The starting design is a nanobody (VHH) directed at a ubiquitin-like domain-containing protein from an unclassified Paenibacillus.

Target: MQSAIITFIINSGQTETVQDLEISLGITLKQLLVLLQTAYLLPEQHQFKCEFSATGEEWNSLEDGEMLSNVIFGDGSLIRIILI

Starting design: QVQLQESGGGLVQPGGSLRLSCAASGSSLSSYVAGWYRQAPGKQREPVAISFLRGSAHYAEPVKGRFTISRDNAQNKVYLQMNSLKPEDTAVYYCWLFDYETLEESWGQGTQVTVSS

All structures and changes in binding described here are predictions, not measurements. Residues are numbered sequentially along each chain, not by an antibody scheme.

The binder's CDR2 lies along the target strand around Leu21 to Ser24, with binder Phe52 against target Leu21, Ile23, Leu35 and Leu41. CDR3 covers the target helix from Gln31 to Thr38, while the binder's framework residues Tyr37 and Pro47 meet target Tyr40. This design is the first running best, and each step edits the running best of the moment.

## Step 1

Q: What does E105F in CDR3 do?

A: It gives a predicted loss and is dropped. Binder Glu105 rests against target Thr38, and with phenylalanine no reliable pose emerges. A bulky nonpolar ring may suit this spot less than a flexible, charged side chain.

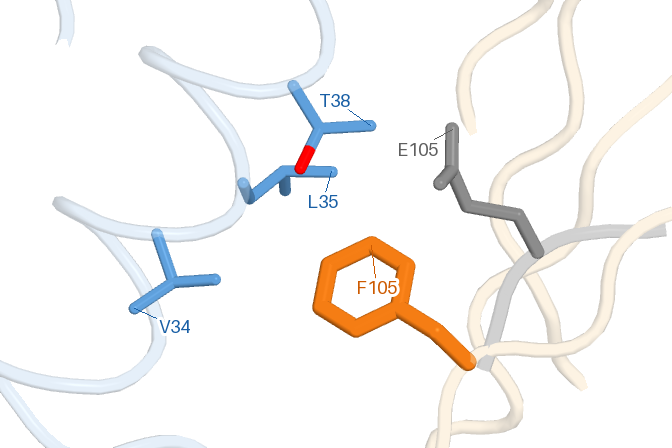
E105F near target Val34, Leu35 and Thr38, with the old side chain gray, the new one orange and target residues blue. Each close-up shows one of several predicted models, with close polar atoms joined by dashes; the discussion ignores those that don't recur across predictions.

## Step 2

Q: How do L53F in CDR2 and W96N and F98Q in CDR3 fare together?

A: They are superior by the score and enter the running best. Binder Phe53 keeps leucine's contact with target Met1 and trades Ser24 for Ser3 and Glu22. Binder Asn96 gives up tryptophan's contact with target Thr38, while binder Gln98 leaves target Val34, stays on Leu35 and Thr38, and hydrogen-bonds to Thr38. The backbone of binder Arg45 also gains a hydrogen bond to target Tyr40. No single edit can be credited.

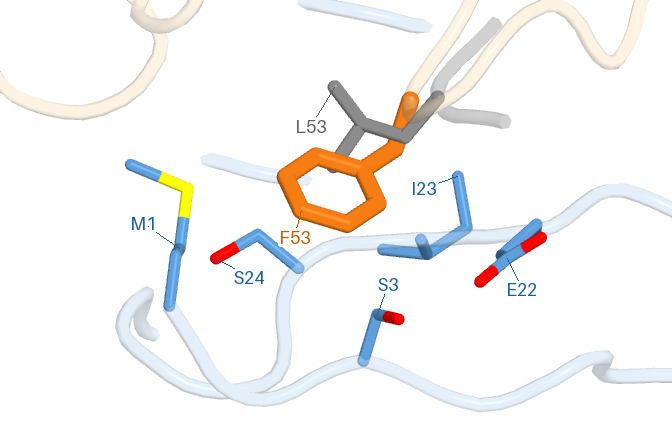
L53F beside target Met1, Ser3, Glu22 and Ser24.

## Step 3

Q: What follows from F52S and S56G in CDR2?

A: A large predicted loss follows, so neither stays. Binder Phe52 sits among target Leu21, Ile23, Leu36, Ala39 and Leu41, and binder Ser56 hydrogen-bonds to the backbone of target Glu22. The variant cannot be placed reliably, plausibly because it removes both hydrophobic filling and a polar link.

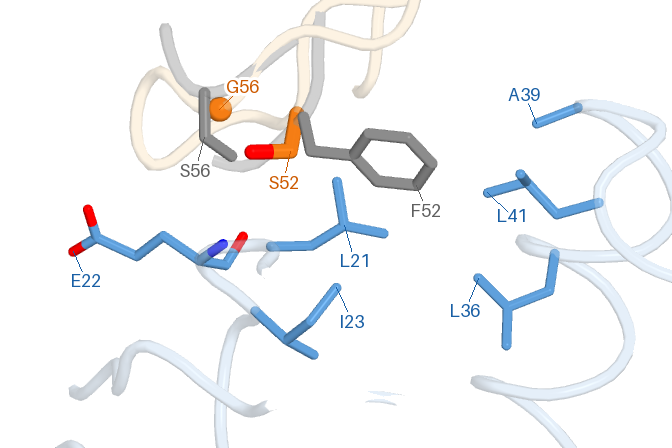
F52S and S56G laid onto the earlier pose, near target Leu21, Glu22 and Ile23.

## Step 4

Q: How does I50W in CDR2 compare?

A: It is inferior by the score and is set aside. Binder Ile50 touches target Ala39. Tryptophan leaves the pose uncertain and may be too large for that space.

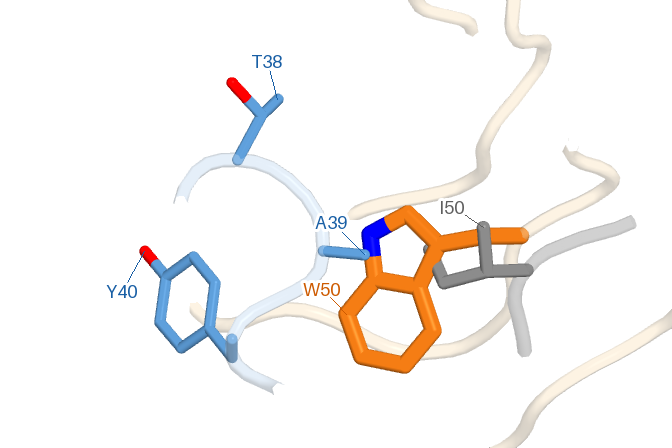
I50W beside target Thr38, Ala39 and Tyr40.

## Step 5

Q: What is the effect of Y100H in CDR3?

A: It is predicted to be very damaging, so tyrosine stays. Binder Tyr100 lies against target Ser24 and Leu35. Histidine yields no dependable pose, perhaps because its smaller, more polar ring packs less well here.

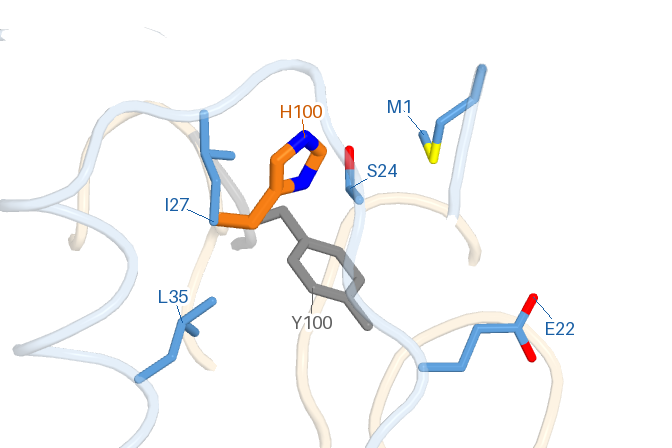
Y100H near target Met1, Ser24, Ile27 and Leu35.

## Step 6

Q: Does Q98L in CDR3 change the prediction?

A: Yes, it brings a predicted loss and is discarded. Binder Gln98 contacts target Leu35 and hydrogen-bonds to target Thr38. Leucine is similar in size but cannot make that bond, suggesting that the amide matters, although the variant's pose is uncertain.

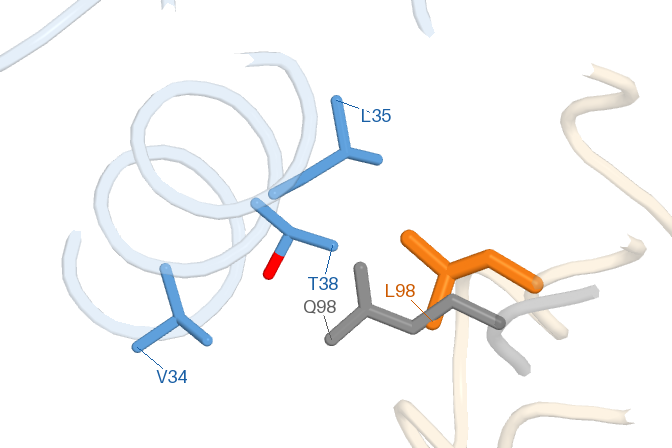
Q98L beside target Val34, Leu35 and Thr38.

## Step 7

Q: What happens with R54P in CDR2?

A: It gives a large predicted gain and joins the running best. Binder Arg54 leans on target Glu22, whereas proline has no lasting target contact. Binder Tyr37 gains target Ala39 and binder His58 gains target Leu21, but other contacts go, including binder Ser56's hydrogen bond. The contacts do not explain the gain; proline may stiffen the loop in a useful shape.

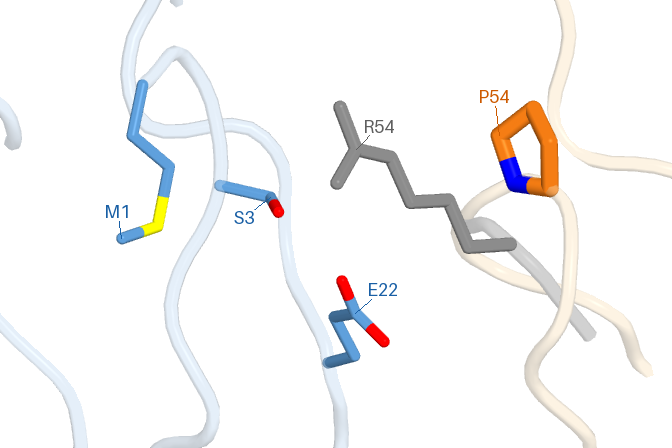
R54P near target Met1, Ser3 and Glu22.

## Step 8

Q: How do Y100F and E101T in CDR3 fare?

A: The pair is predicted to be advantageous and is carried forward. Binder Phe100 keeps target Ser24 and adds Met1, while binder Thr101 preserves a backbone hydrogen bond to target Gln31. Losing the hydroxyl may suit the nonpolar methionine, but removing glutamate's charge could also contribute.

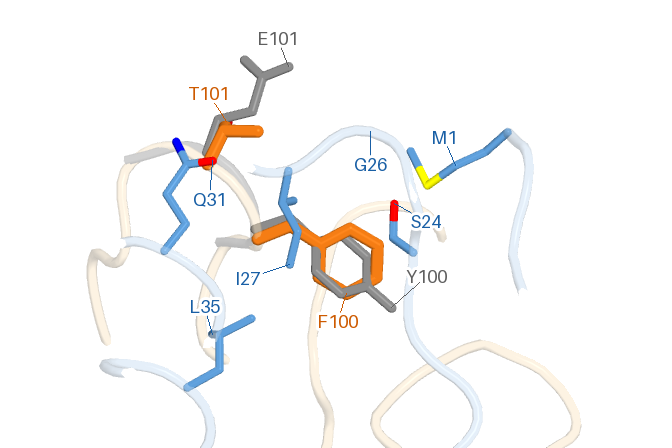
Y100F and E101T near target Met1, Ser24 and Gln31.

## Step 9

Q: What do F52T and F53L in CDR2 do?

A: They are far inferior by the score and are dropped. Binder Phe52 fills the target's hydrophobic patch, and binder Phe53 covers target Met1, Ser3, Glu22 and Ser24. Smaller side chains probably cover less of both surfaces, and no convincing pose results.

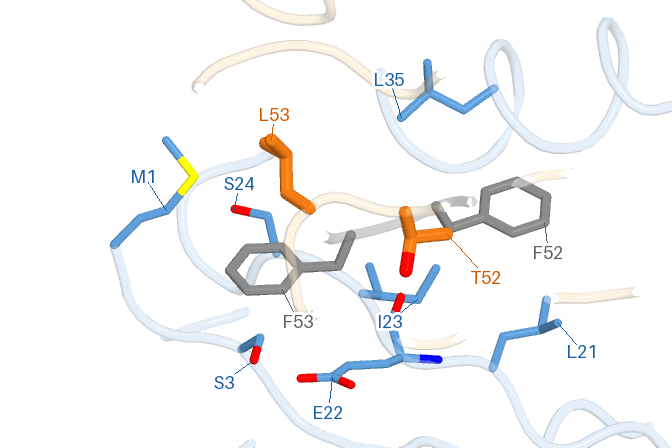
F52T and F53L laid onto the earlier pose, near target Met1, Ser3, Leu21 and Ile23.

## Step 10

Q: What comes of S31R in CDR1, I50V in CDR2 and D99N in CDR3?

A: The result is a large predicted loss, and none is kept. Binder Ser31 and Asp99 only graze target Met1 and Leu35 respectively, and their replacements make no stable contact. Binder Val50 still meets target Ala39. The pose shifts, however, taking binder Phe52 off target Ile23 and binder Tyr37 off target Tyr40. Which edit causes this is unclear.

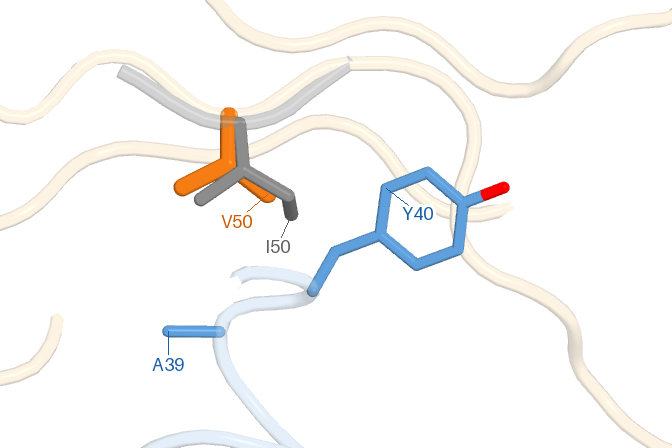
I50V near target Ala39 and Tyr40, with the old binder laid onto the new pose.

## Step 11

Q: How does F100W in CDR3 compare?

A: It is far inferior by the score, so phenylalanine remains. Binder Trp100 retains target Met1 and Ser24 and adds Ile23, Ile27 and Leu35. These contacts do not account for the loss: touching more of the target need not improve a design.

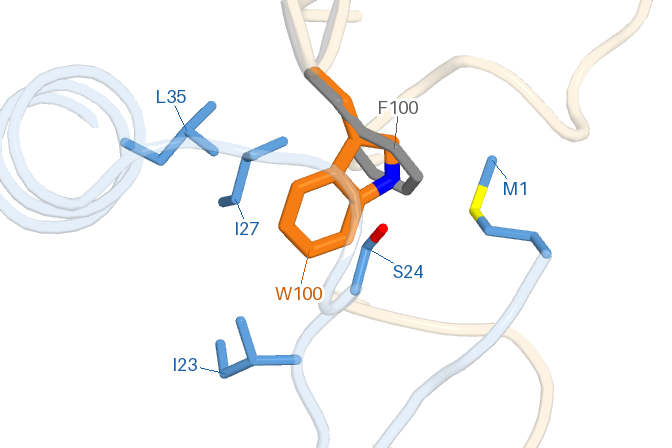
F100W among target Met1, Ile23, Ser24, Ile27 and Leu35.

## Step 12

Q: What follows from Q98F and F100L in CDR3?

A: They are predicted to be very damaging and are discarded. Binder Phe98 touches target Val34 and Thr38 without glutamine's hydrogen bond. Binder Leu100 leaves target Met1 and Ser24 for the helix, and binder Phe52 loses target Leu36 and Leu41. Any of these changes could contribute.

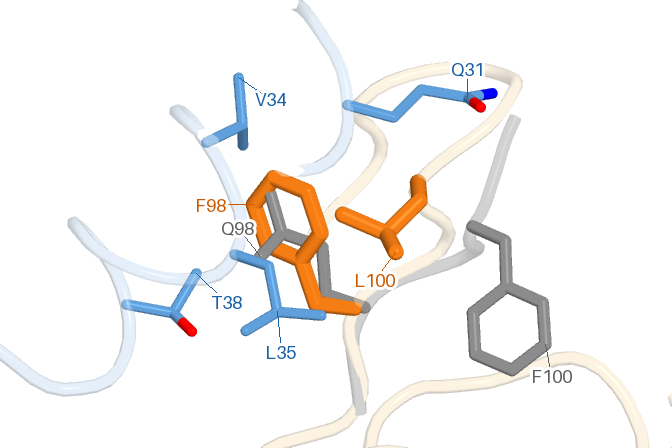
F100L and Q98F near target Gln31, Val34, Leu35 and Thr38, with the old binder laid onto the new pose.

## Step 13

Q: What is the effect of F52Y in CDR2?

A: A large predicted loss rules it out. Binder Tyr52 keeps most of phenylalanine's neighbors, exchanging target Ala39 for Leu35. The likely cost is placing a polar hydroxyl among nonpolar side chains.

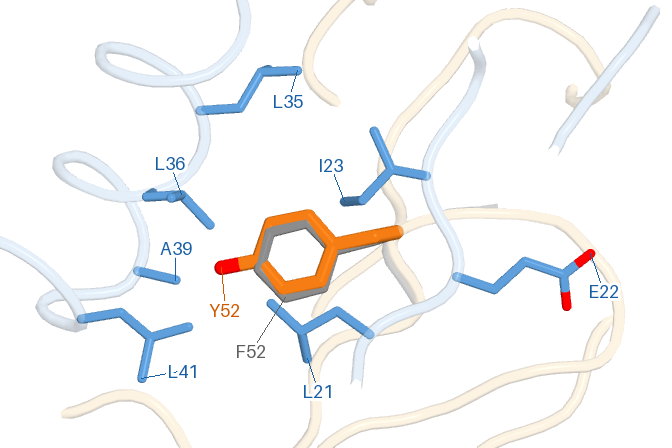
F52Y among target Leu21, Ile23, Leu35, Leu36 and Leu41.

## Step 14

Q: How do F52W in CDR2 and E105H in CDR3 fare?

A: The pair is far inferior by the score and is not kept. Binder Glu105 now only brushes target Thr38, whereas binder Phe52 occupies the hydrophobic patch. Tryptophan may crowd that patch, but the pose is unresolved and histidine could share the blame.

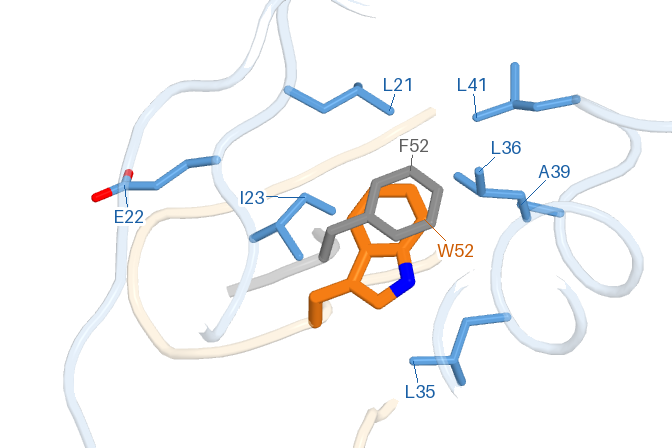
F52W near target Leu21, Ile23, Leu36 and Leu41.

## Step 15

Q: What happens with F53S in CDR2 plus N96S and Q98Y in CDR3?

A: They bring a large predicted loss, leaving the running best unchanged. Binder Asn96 hardly reaches target Thr38, so losing the ring of binder Phe53 or the amide of binder Gln98 seems the likelier cause. There is no trustworthy pose to confirm this.

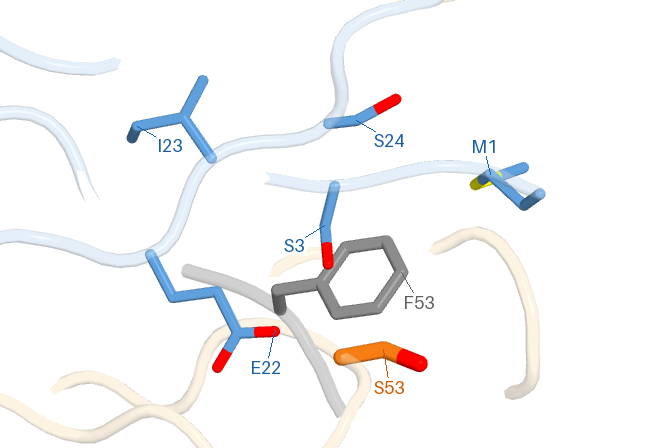
F53S laid onto the earlier pose, near target Met1, Ser3, Glu22 and Ser24.

## Step 16

Q: What do F100L and L103Y in CDR3 do?

A: Together they are predicted to be very damaging and are dropped. Binder Phe100 meets target Met1 and Ser24, and binder Leu103 lies on target Gln31, Val34 and Leu35. Shrinking one while enlarging the other may spoil the loop's fit, and the variant's placement is uncertain.

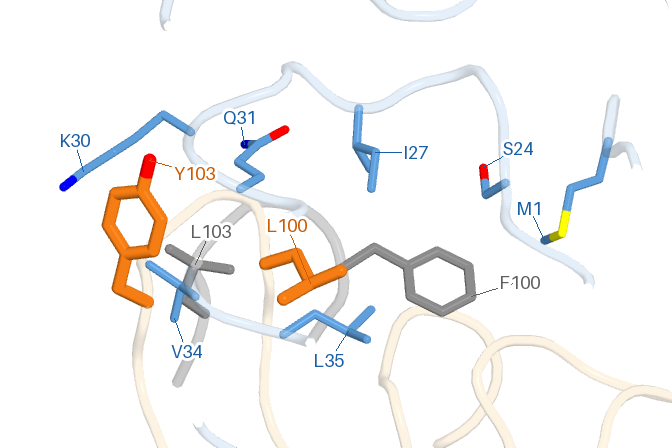
F100L and L103Y near target Met1, Ser24, Gln31, Val34 and Leu35.

## Step 17

Q: What comes of I50R and F52V in CDR2 with L103S in CDR3?

A: The variant is far inferior by the score and is set aside. All three original side chains touch nonpolar target residues. Adding charge near target Ala39 while trimming the other two probably undermines that packing, and no reliable pose is found.

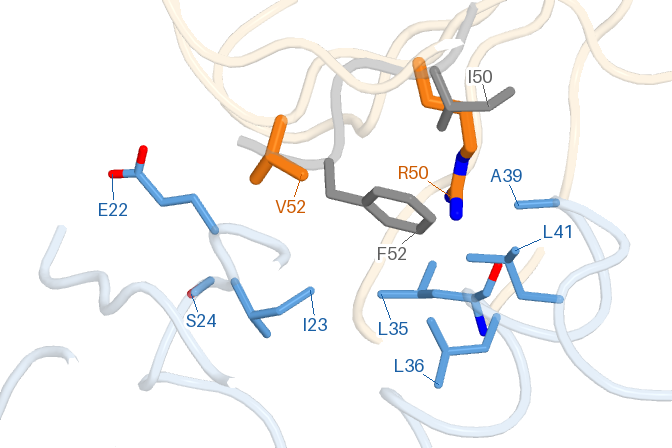
F52V and I50R laid onto the earlier pose, near target Ile23, Leu36, Ala39 and Leu41.

## Step 18

Q: How do F53S in CDR2 and N96Q and L103M in CDR3 compare?

A: They give a large predicted loss and are not adopted. Binder Gln96 and Met103 keep their predecessors' contacts. Binder Ser53 trades broad ring packing for a hydrogen bond to the backbone of target Glu22, and binder His58 loses its bond to target Gln19. The missing ring is a plausible cause, though it is not tested alone.

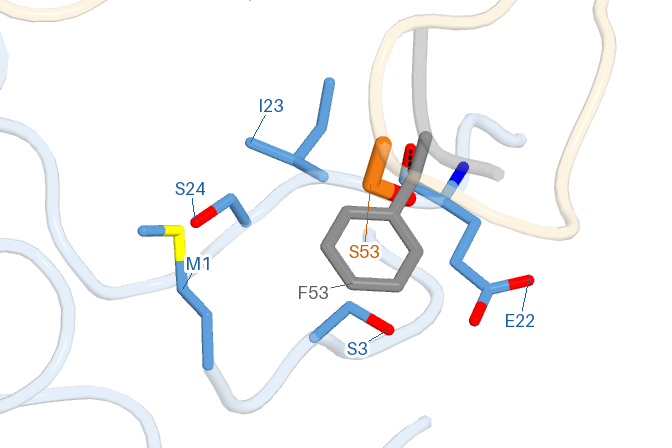
F53S beside target Met1, Ser3, Glu22 and Ser24.

## What the target wants

The overall best is the design from step 8, carrying L53F, R54P, W96N, F98Q, Y100F and E101T. It is far superior to the start by the score, and its interface is predicted with confidence.

Final design: QVQLQESGGGLVQPGGSLRLSCAASGSSLSSYVAGWYRQAPGKQREPVAISFFPGSAHYAEPVKGRFTISRDNAQNKVYLQMNSLKPEDTAVYYCNLQDFTTLEESWGQGTQVTVSS

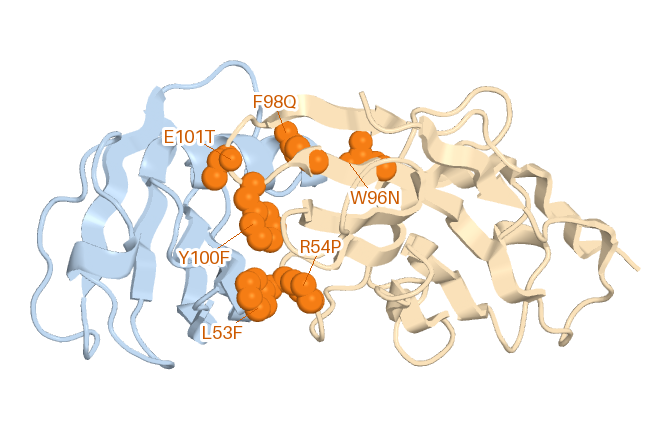
The whole final complex, with the target pale blue, the binder pale orange and side chains that differ from the start as orange spheres.

In CDR2, the predictions favor Phe52 in the hydrophobic patch between the target's strand and helix, Phe53 over target Met1 and Glu22, and Pro54, which makes no steady contact itself. In CDR3, they favor Gln98 hydrogen-bonding to target Thr38 and Phe100 beside target Met1 and Ser24. The best design also keeps aliphatic binder residues Ile50 and Leu103 against the helix, with hydrogen bonds from binder Tyr37, Arg45, His58 and Thr101.

On the binder, the predictions disfavor a hydroxyl on ring 52, tryptophan at 50 or 100, histidine at 100, leucine at 98 and phenylalanine at 105. Every combination that shrinks the ring at 52 or 53 to a smaller side chain also fares poorly. Matching size and polarity to each site appears to matter more than adding contacts.